# Tuning a nanobody against a HIRAN domain-containing protein

The starting design is a nanobody that meets its target, a HIRAN domain-containing protein from Pseudomonadota, largely through CDR2 and the neighboring framework. All structures and outcomes here are computed, not measured.

Target: MNRRSFLSTLTALLGAGGASAATLSLGGQSNTEHRIELLRSPIAGFQYHDGETVWSQLRVADALQLIREADNVHDPRAVRVEWQGHILGYVPRLDNATISYLLDHQQNLQAYITALEESRNPWQRVTFTVHLAT

Starting nanobody: QVQLQESGGGLVQAGGSLRLSCAASGNISSSYATGWYRQAPGKERELVAGIPSYGKTYYADSVKGRFTISRDNAKNTVYLQMNSLKPEDTAVYYCAVGDIGGYPDDDEEPYWGQGTQVTVSS

Co-folded model of the target and the binder:
């Protein structure tokens, strides 16, 4: 029922807008400049997780995964930052309200490393950004 | 309000040991990290060891296996046990509570002690 209705809607969208769907896909591929930046920040707590062990493998533009930790007893808005299954740290507590809200509402967020710096202060080593994909 | 009082610094020969203490006036919240920084002359202040609110205890690579950080919540005190001391460990050591190395909390700066000098002679 919902499956048939869903497939009919999807087929009509693709079928009726075949060239338009392809054009939208091509426009989507060229729409990287249209993503809405939500955050540009260091990774909080980098020194307290797996970041040191994977440091030499990190590269600028590497994708990061954002994992909601609603049951975190220290911060109910916690958002964990992972790289290839390794915990690197968290979205800073002061900056996580919008990101945690959007994740709780199943929005598609994209995150990636924007800068790497060798620093005596490990929380300054990795800078990342979060975008809302439209 | 938290005020921090450091003690235990001094002059020691290379290979020796010191134990730094940081007593807090007021309650150290379990939501805050606690730790030790050091600053040698002409160098940036660096995080030596930290106990986060959650996650793993941190040690700088230069002190791993030689230094041990600990916390006694009943005494509201943070310790740094420093063994096998080297001349390059010579610095002013600062106790810190709050945003210890990248978990910002409410735009509040960390609470800092006044520092205690550690001098390691060869």
């Amino acid at each position: 029922m919902n499956r048939r209705s869903f497939l009919s809607t999807l087929t009509a969208l693709l079928g009726a807008g075949g060239a338009s769907a392809a054009t939208l896909s091509l426009g989507g591929q060229s729409n990287t400049e249209h993503r809405i930046e939500l955050l540009r920040s260091p990774i909080a707590g980098f020194q307290y997780h797996d970041g040191e062990t994977v440091w030499s493998q990190l590269r600028v533009a590497d994708a990061l995964q954002l994992i909601r930790e609603a049951d975190n007893v220290h911060d109910p808005r916690a958002v964990r930052v992972e790289w290839q299954g390794h915990i690197l740290g968290y979205v800073p507590r002061l900056d996580n309200a919008t990101i945690s809200y959007l994740l709780d509402h199943q929005q598609n967020l994209q995150a990636y490393i924007t800068a790497l710096e060798e620093s005596r202060n490990p929380w300054q080593r990795v800078t990342f950004t979060v975008h809302l994909a439209t | 309000q938290v005020q921090l009082q450091e003690s235990g610094g001094g002059l020691v020969q290379a290979g020796g040991s010191l134990r730094l203490s940081c007593a807090a006036s007021g309650n150290i919240s379990s939501s805050y990290a606690t730790g030790w920084y050091r600053q040698a002359p002409g160098k940036e202040r660096e995080l030596v060891a930290g106990i986060p609110s959650y996650g793993k205890t941190y040690y700088a690579d230069s002190v791993k296996g030689r230094f041990t950080i600990s916390r006694d919540n009943a005494k509201n005190t943070v310790y740094l046990q420093m063994n096998s001391l080297k001349p390059e460990d010579t610095a002013v050591y600062y106790c810190a509570v709050g945003d210890i190395g990248g978990y910002p909390d409410d735009d509040e700066e960390p609470y800092w002690g006044q520092g205690t000098q550690v001098t390691v002679s060869s």

Numbering is sequential along each chain, not by an antibody scheme. Binder P52 and Y58 lie against target Y48, binder Y54 meets target H74 and Y90, and binder K56 forms a salt bridge with target D50. Framework Y37 and L47 cover target W123, while D106 in CDR3 reaches target L94.

## 1. P104K/D107K

In CDR3, P104 has no steady contact and D107 just grazes target L94. With lysine at both, the candidate ranks far lower than the start and has no reliable pose. Added positive charge near target R93 could be responsible, but the two replacements cannot be separated.

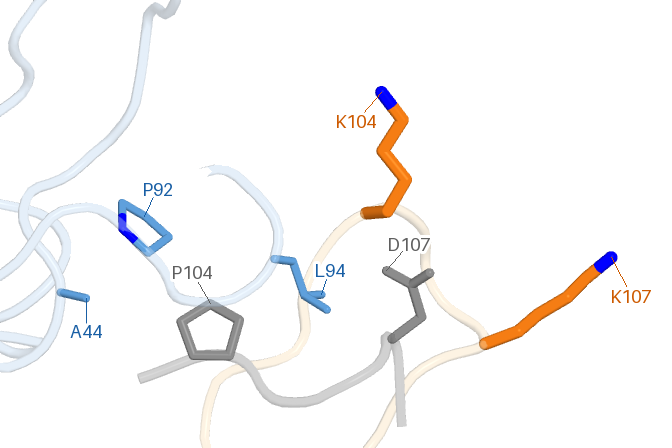
P104K/D107K near target A44, P92 and L94, with old side chains gray, new ones orange and target residues blue. Only one of the repeated predictions is pictured each time, with dashes for its possible hydrogen bonds; the text counts only contacts that most of the models share.

## 2. S30V

S30, in CDR1, brushes target H74. Valine ranks lower, and the binder's placement becomes uncertain. The hydroxyl may matter, though so faint a contact does not explain the result.

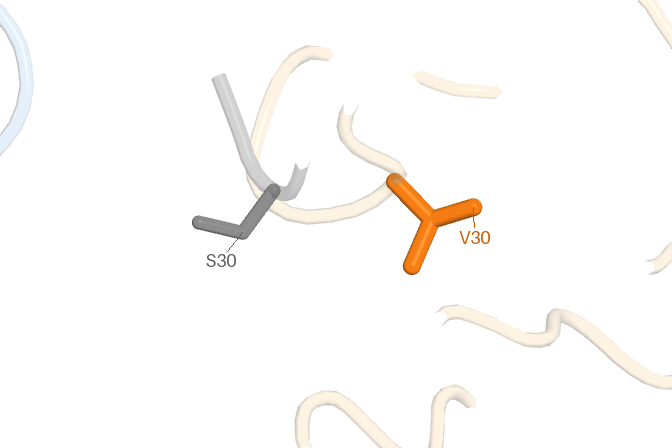
S30V, with no target residue close enough to draw.

## 3. P104F

Here P104, which lacks a steady partner, changes alone. The candidate ranks higher and becomes the running best. F104 rests against target R93, while binder Y103 gains contacts with target G45 and Y48 and a hydrogen bond to target H49. An aromatic ring suits arginine's flat face, and removing proline may also let the loop settle.

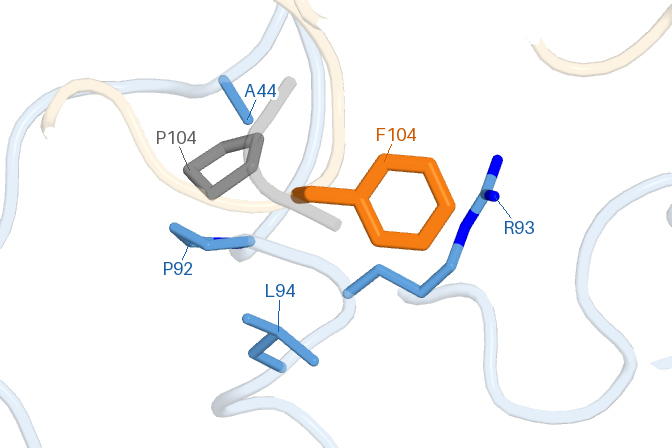
P104F beside target A44, P92, R93 and L94.

## 4. G50F/I100T

G50 in CDR2 lightly touches target Y48, and I100 in CDR3 makes a backbone hydrogen bond to the same residue. This pair ranks far lower, with no dependable pose. Crowding by phenylalanine or loss of isoleucine's nonpolar surface could each disturb the fit.

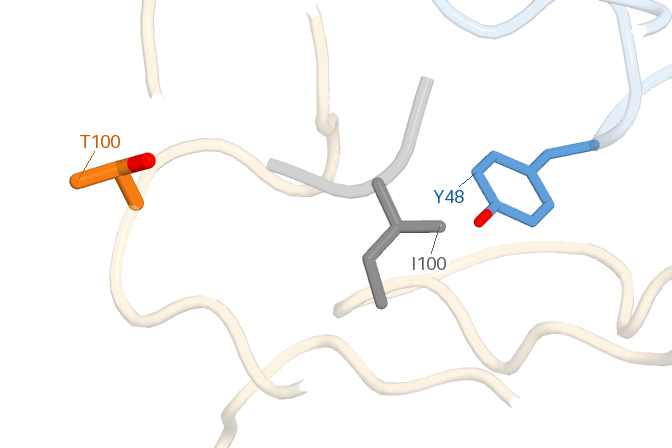
I100T, one of the two replacements, beside target Y48.

## 5. Y58I/D105T

Y58 in CDR2 spans target Q47, Y48 and P122, whereas D105 in CDR3 skims target L94. The result ranks far lower, and no convincing complex emerges. Losing the broad tyrosine ring is the likelier cause, although it is not tested alone.

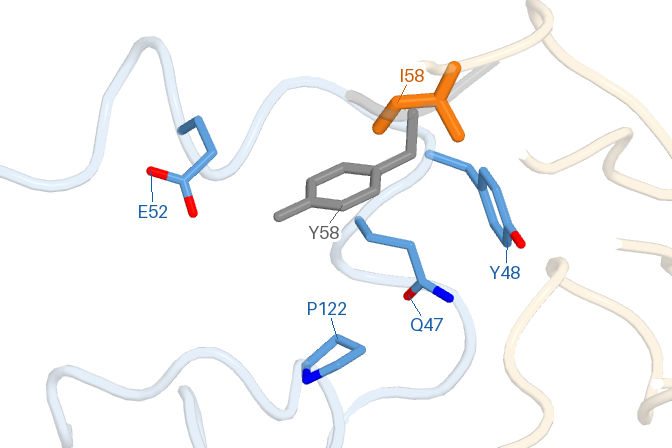
Y58I, one of the two replacements, among target Q47, Y48, E52 and P122.

## 6. G101Y/G102R

These CDR3 glycines make backbone hydrogen bonds, G101 to target Q47 and G102 to target G45. Replacing both gives a candidate that ranks far higher and takes over as the running best.

The pose shifts. Y101 hydrogen-bonds to target N72, lies against target H74, Y90 and R93, and pairs its backbone with that of R93. R102 meets target L94, though it sits near the like charge of target R93. In CDR1, S30 now hydrogen-bonds to target H74, S31 leans on it, and A33 reaches target Y48.

These gains apparently outweigh the lost contacts of binder Y54 with target Y90, binder Y103 with target G45, and the backbone bond from binder I100 to target Y48. This candidate alone cannot divide the credit.

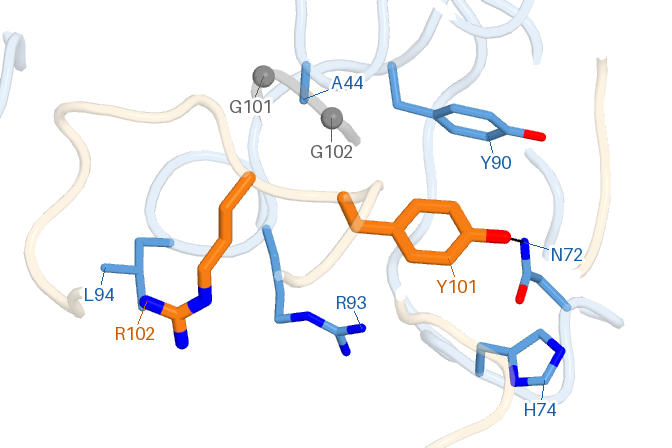
G101Y/G102R with target A44, N72, H74, Y90, R93 and L94.

## 7. G50R/P52K

In CDR2, G50 grazes target Y48 and P52 sits against it. The double replacement ranks far lower and leaves the pose unresolved. Two long, charged side chains probably fit poorly where the target's ring approaches so closely.

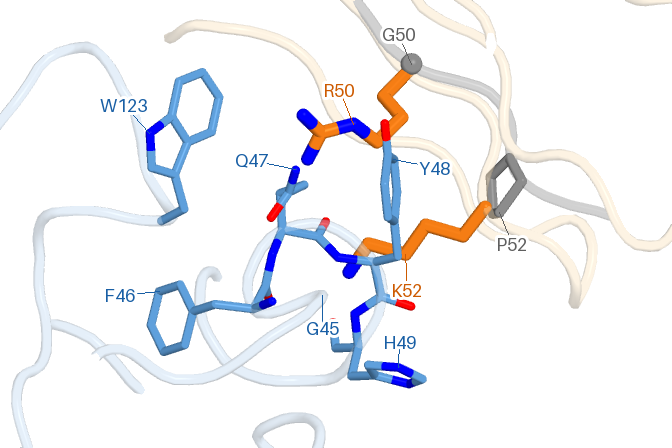
G50R/P52K near target G45, F46, Q47, Y48, H49 and W123.

## 8. D105W

Binder D105 now has only glancing contact with target W123 and Q124. Tryptophan ranks about the same, so aspartate stays. W105 does lie against target W123, but an extra contact need not improve a design, perhaps because the binder's framework already covers that ring.

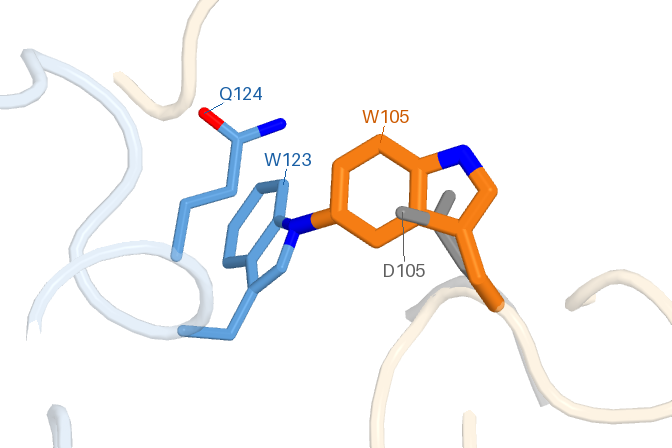
D105W beside target W123 and Q124.

## 9. Y103R

In the shifted pose, binder Y103 rests on target P42 and P92. Arginine ranks higher, making this the new running best. R103 touches the same prolines, so its contacts do not explain the gain. Its flexible chain may fit them more easily, or its charge may suit nearby target D95.

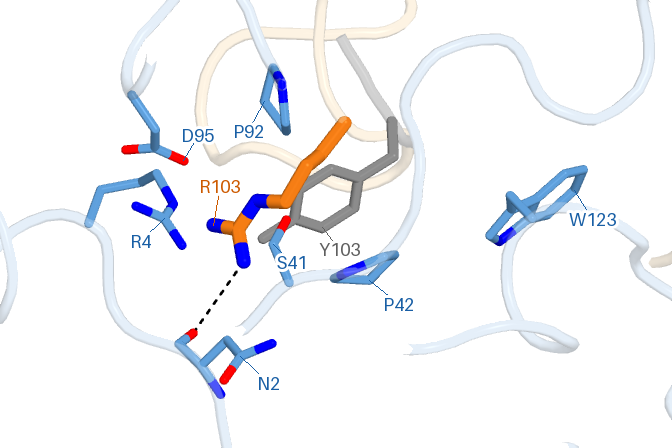
Y103R with target N2, R4, S41, P42, P92, D95 and W123.

## 10. Y101G/R103Y

Both replacements restore starting residues. Binder Y101 engages target N72, H74, Y90 and R93, and binder R103 covers target P42 and P92. The reversion ranks far lower.

The pose moves again, with G101 bonding to the backbone of target G45 and Y103 meeting target Y48. Binder Y54 regains target Y90, but binder S30 loses its bond to target H74, and framework R45 and L47 lose their backbone bonds to target N121. Apart from G101, this is candidate 6, which suggests that R102 cannot deliver that large gain without the tyrosine.

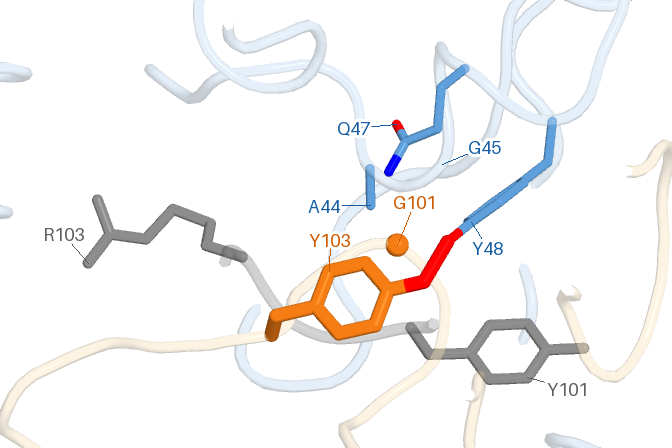
Y101G/R103Y near target A44, G45, Q47 and Y48.

## 11. D99E

D99 in CDR3 forms a salt bridge with target R93. Lengthening it by one carbon gives a candidate that ranks lower. E99 keeps the bridge and adds packing against that arginine, so no lost contact accounts for the drop. The shorter acid may simply have better geometry.

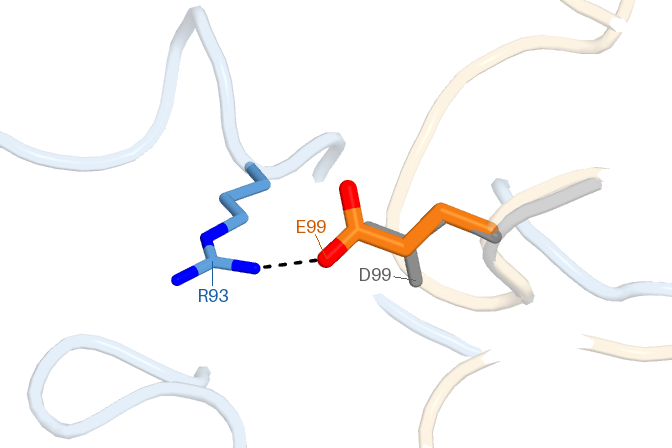
D99E beside target R93.

## 12. Y101L

Binder Y101 contacts target H74, Y90 and R93 and hydrogen-bonds to target N72. Leucine ranks far lower. It touches target D75 and Y90 and keeps the backbone bond with target R93, but gives up target N72 and H74.

Binder Y54 picks up a bond to target N72, yet the binder again loses the S30 bond to target H74 and the framework bonds to target N121. Nonpolar bulk seems insufficient: tyrosine's ring and hydroxyl probably help seat the whole nanobody.

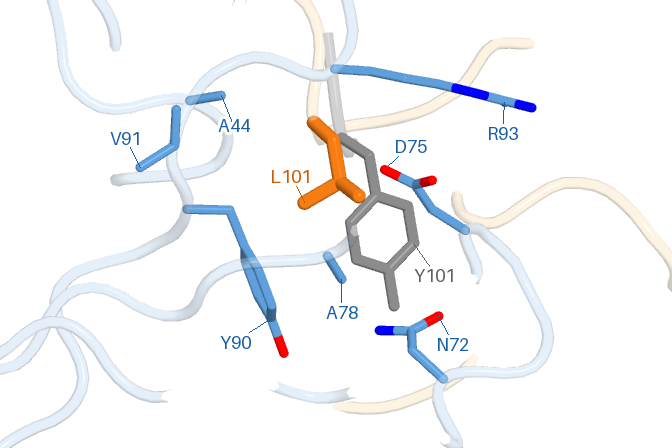
Y101L among target A44, N72, D75, A78, Y90, V91 and R93.

## 13. G50L

Binder G50, with its faint contact to target Y48, now changes alone. The candidate ranks far lower. L50 presses against target Q47 and Y48, but binder L47 loses target Q47, and two backbone bonds disappear: binder K56 to target Y48 and binder I100 to target G45. The side chain likely acts as a wedge, which would also fit the phenylalanine and arginine candidates.

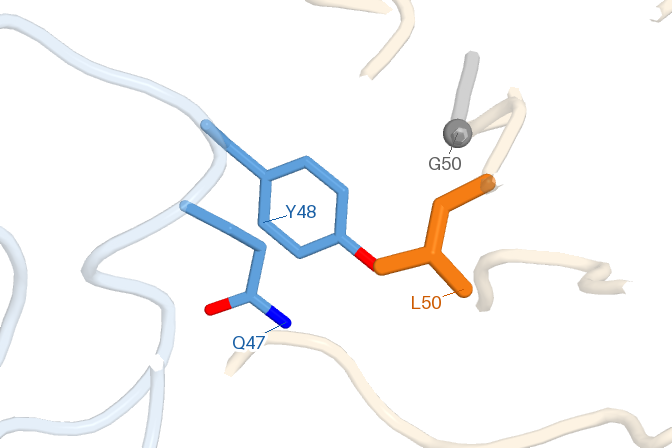
G50L beside target Q47 and Y48.

## 14. R102D/R103S

Binder R102 lies along target R93 and L94, and binder R103 along target P42 and P92. With aspartate and serine, the design ranks far lower. Both only skim those partners and a few neighbors, although binder D105 gains a contact with target N2. An acid might seem suited to target R93, but the pair's lost reach or positive charge appears to matter more.

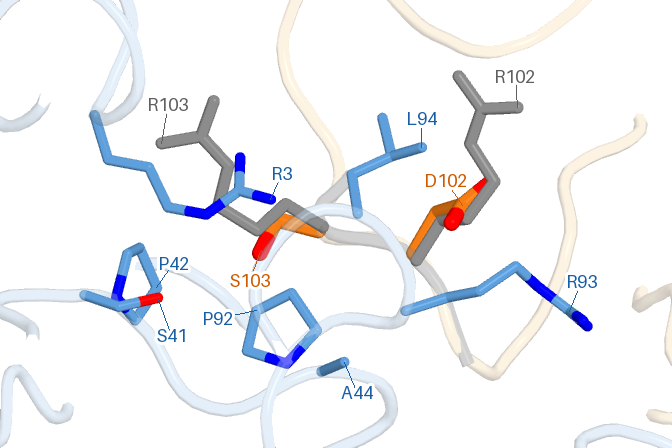
R102D/R103S with target R3, S41, P42, A44, P92, R93 and L94.

## 15. S30I

Binder S30 hydrogen-bonds to target H74. Isoleucine ranks far lower and yields no trustworthy pose. It cannot make a side-chain hydrogen bond, but valine also hurt before that bond appeared, so branched, nonpolar bulk may itself be unwelcome.

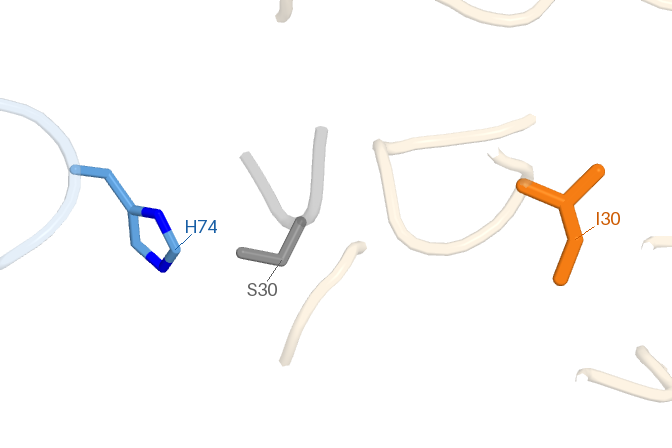
S30I beside target H74.

## The overall best design

Candidate 9, carrying G101Y/G102R/Y103R/P104F, is the overall best. It ranks far higher than the start and has a confidently predicted interface, in which binder F104 now rests on target W123.

Final nanobody: QVQLQESGGGLVQAGGSLRLSCAASGNISSSYATGWYRQAPGKERELVAGIPSYGKTYYADSVKGRFTISRDNAKNTVYLQMNSLKPEDTAVYYCAVGDIYRRFDDDEEPYWGQGTQVTVSS

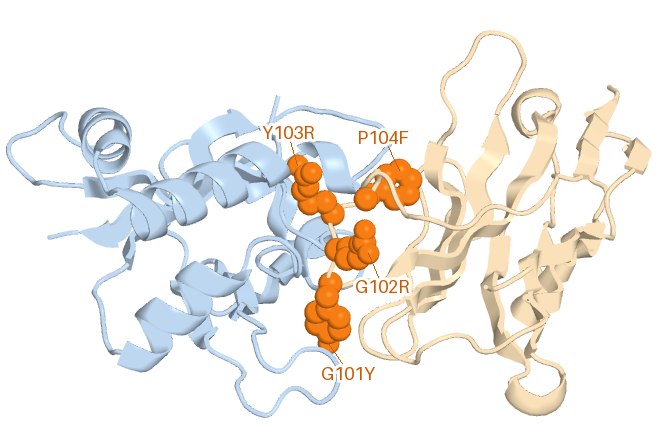
The final complex, with target pale blue, binder pale orange and side chains that differ from the start as orange spheres.

## What this target wants

The predictions favor a CDR3 with substantial side chains. The clearest case is tyrosine at binder position 101, filling the patch of target N72, H74, Y90 and R93. They also favor aspartate at 99 for the salt bridge, arginine at 103 over the target's prolines, and phenylalanine at 104. Arginine at 102 is supported only in combination.

Elsewhere, the models prefer serine at binder position 30 and glycine at 50, which leaves room for target Y48. Binder P52, Y58 and I100 surround that ring and look worth keeping, though none is tested alone. They argue against bulk at 50, branched nonpolar residues at 30, glutamate at 99, leucine or glycine at 101, shortening 102 and 103 together, and paired lysines at 104 and 107.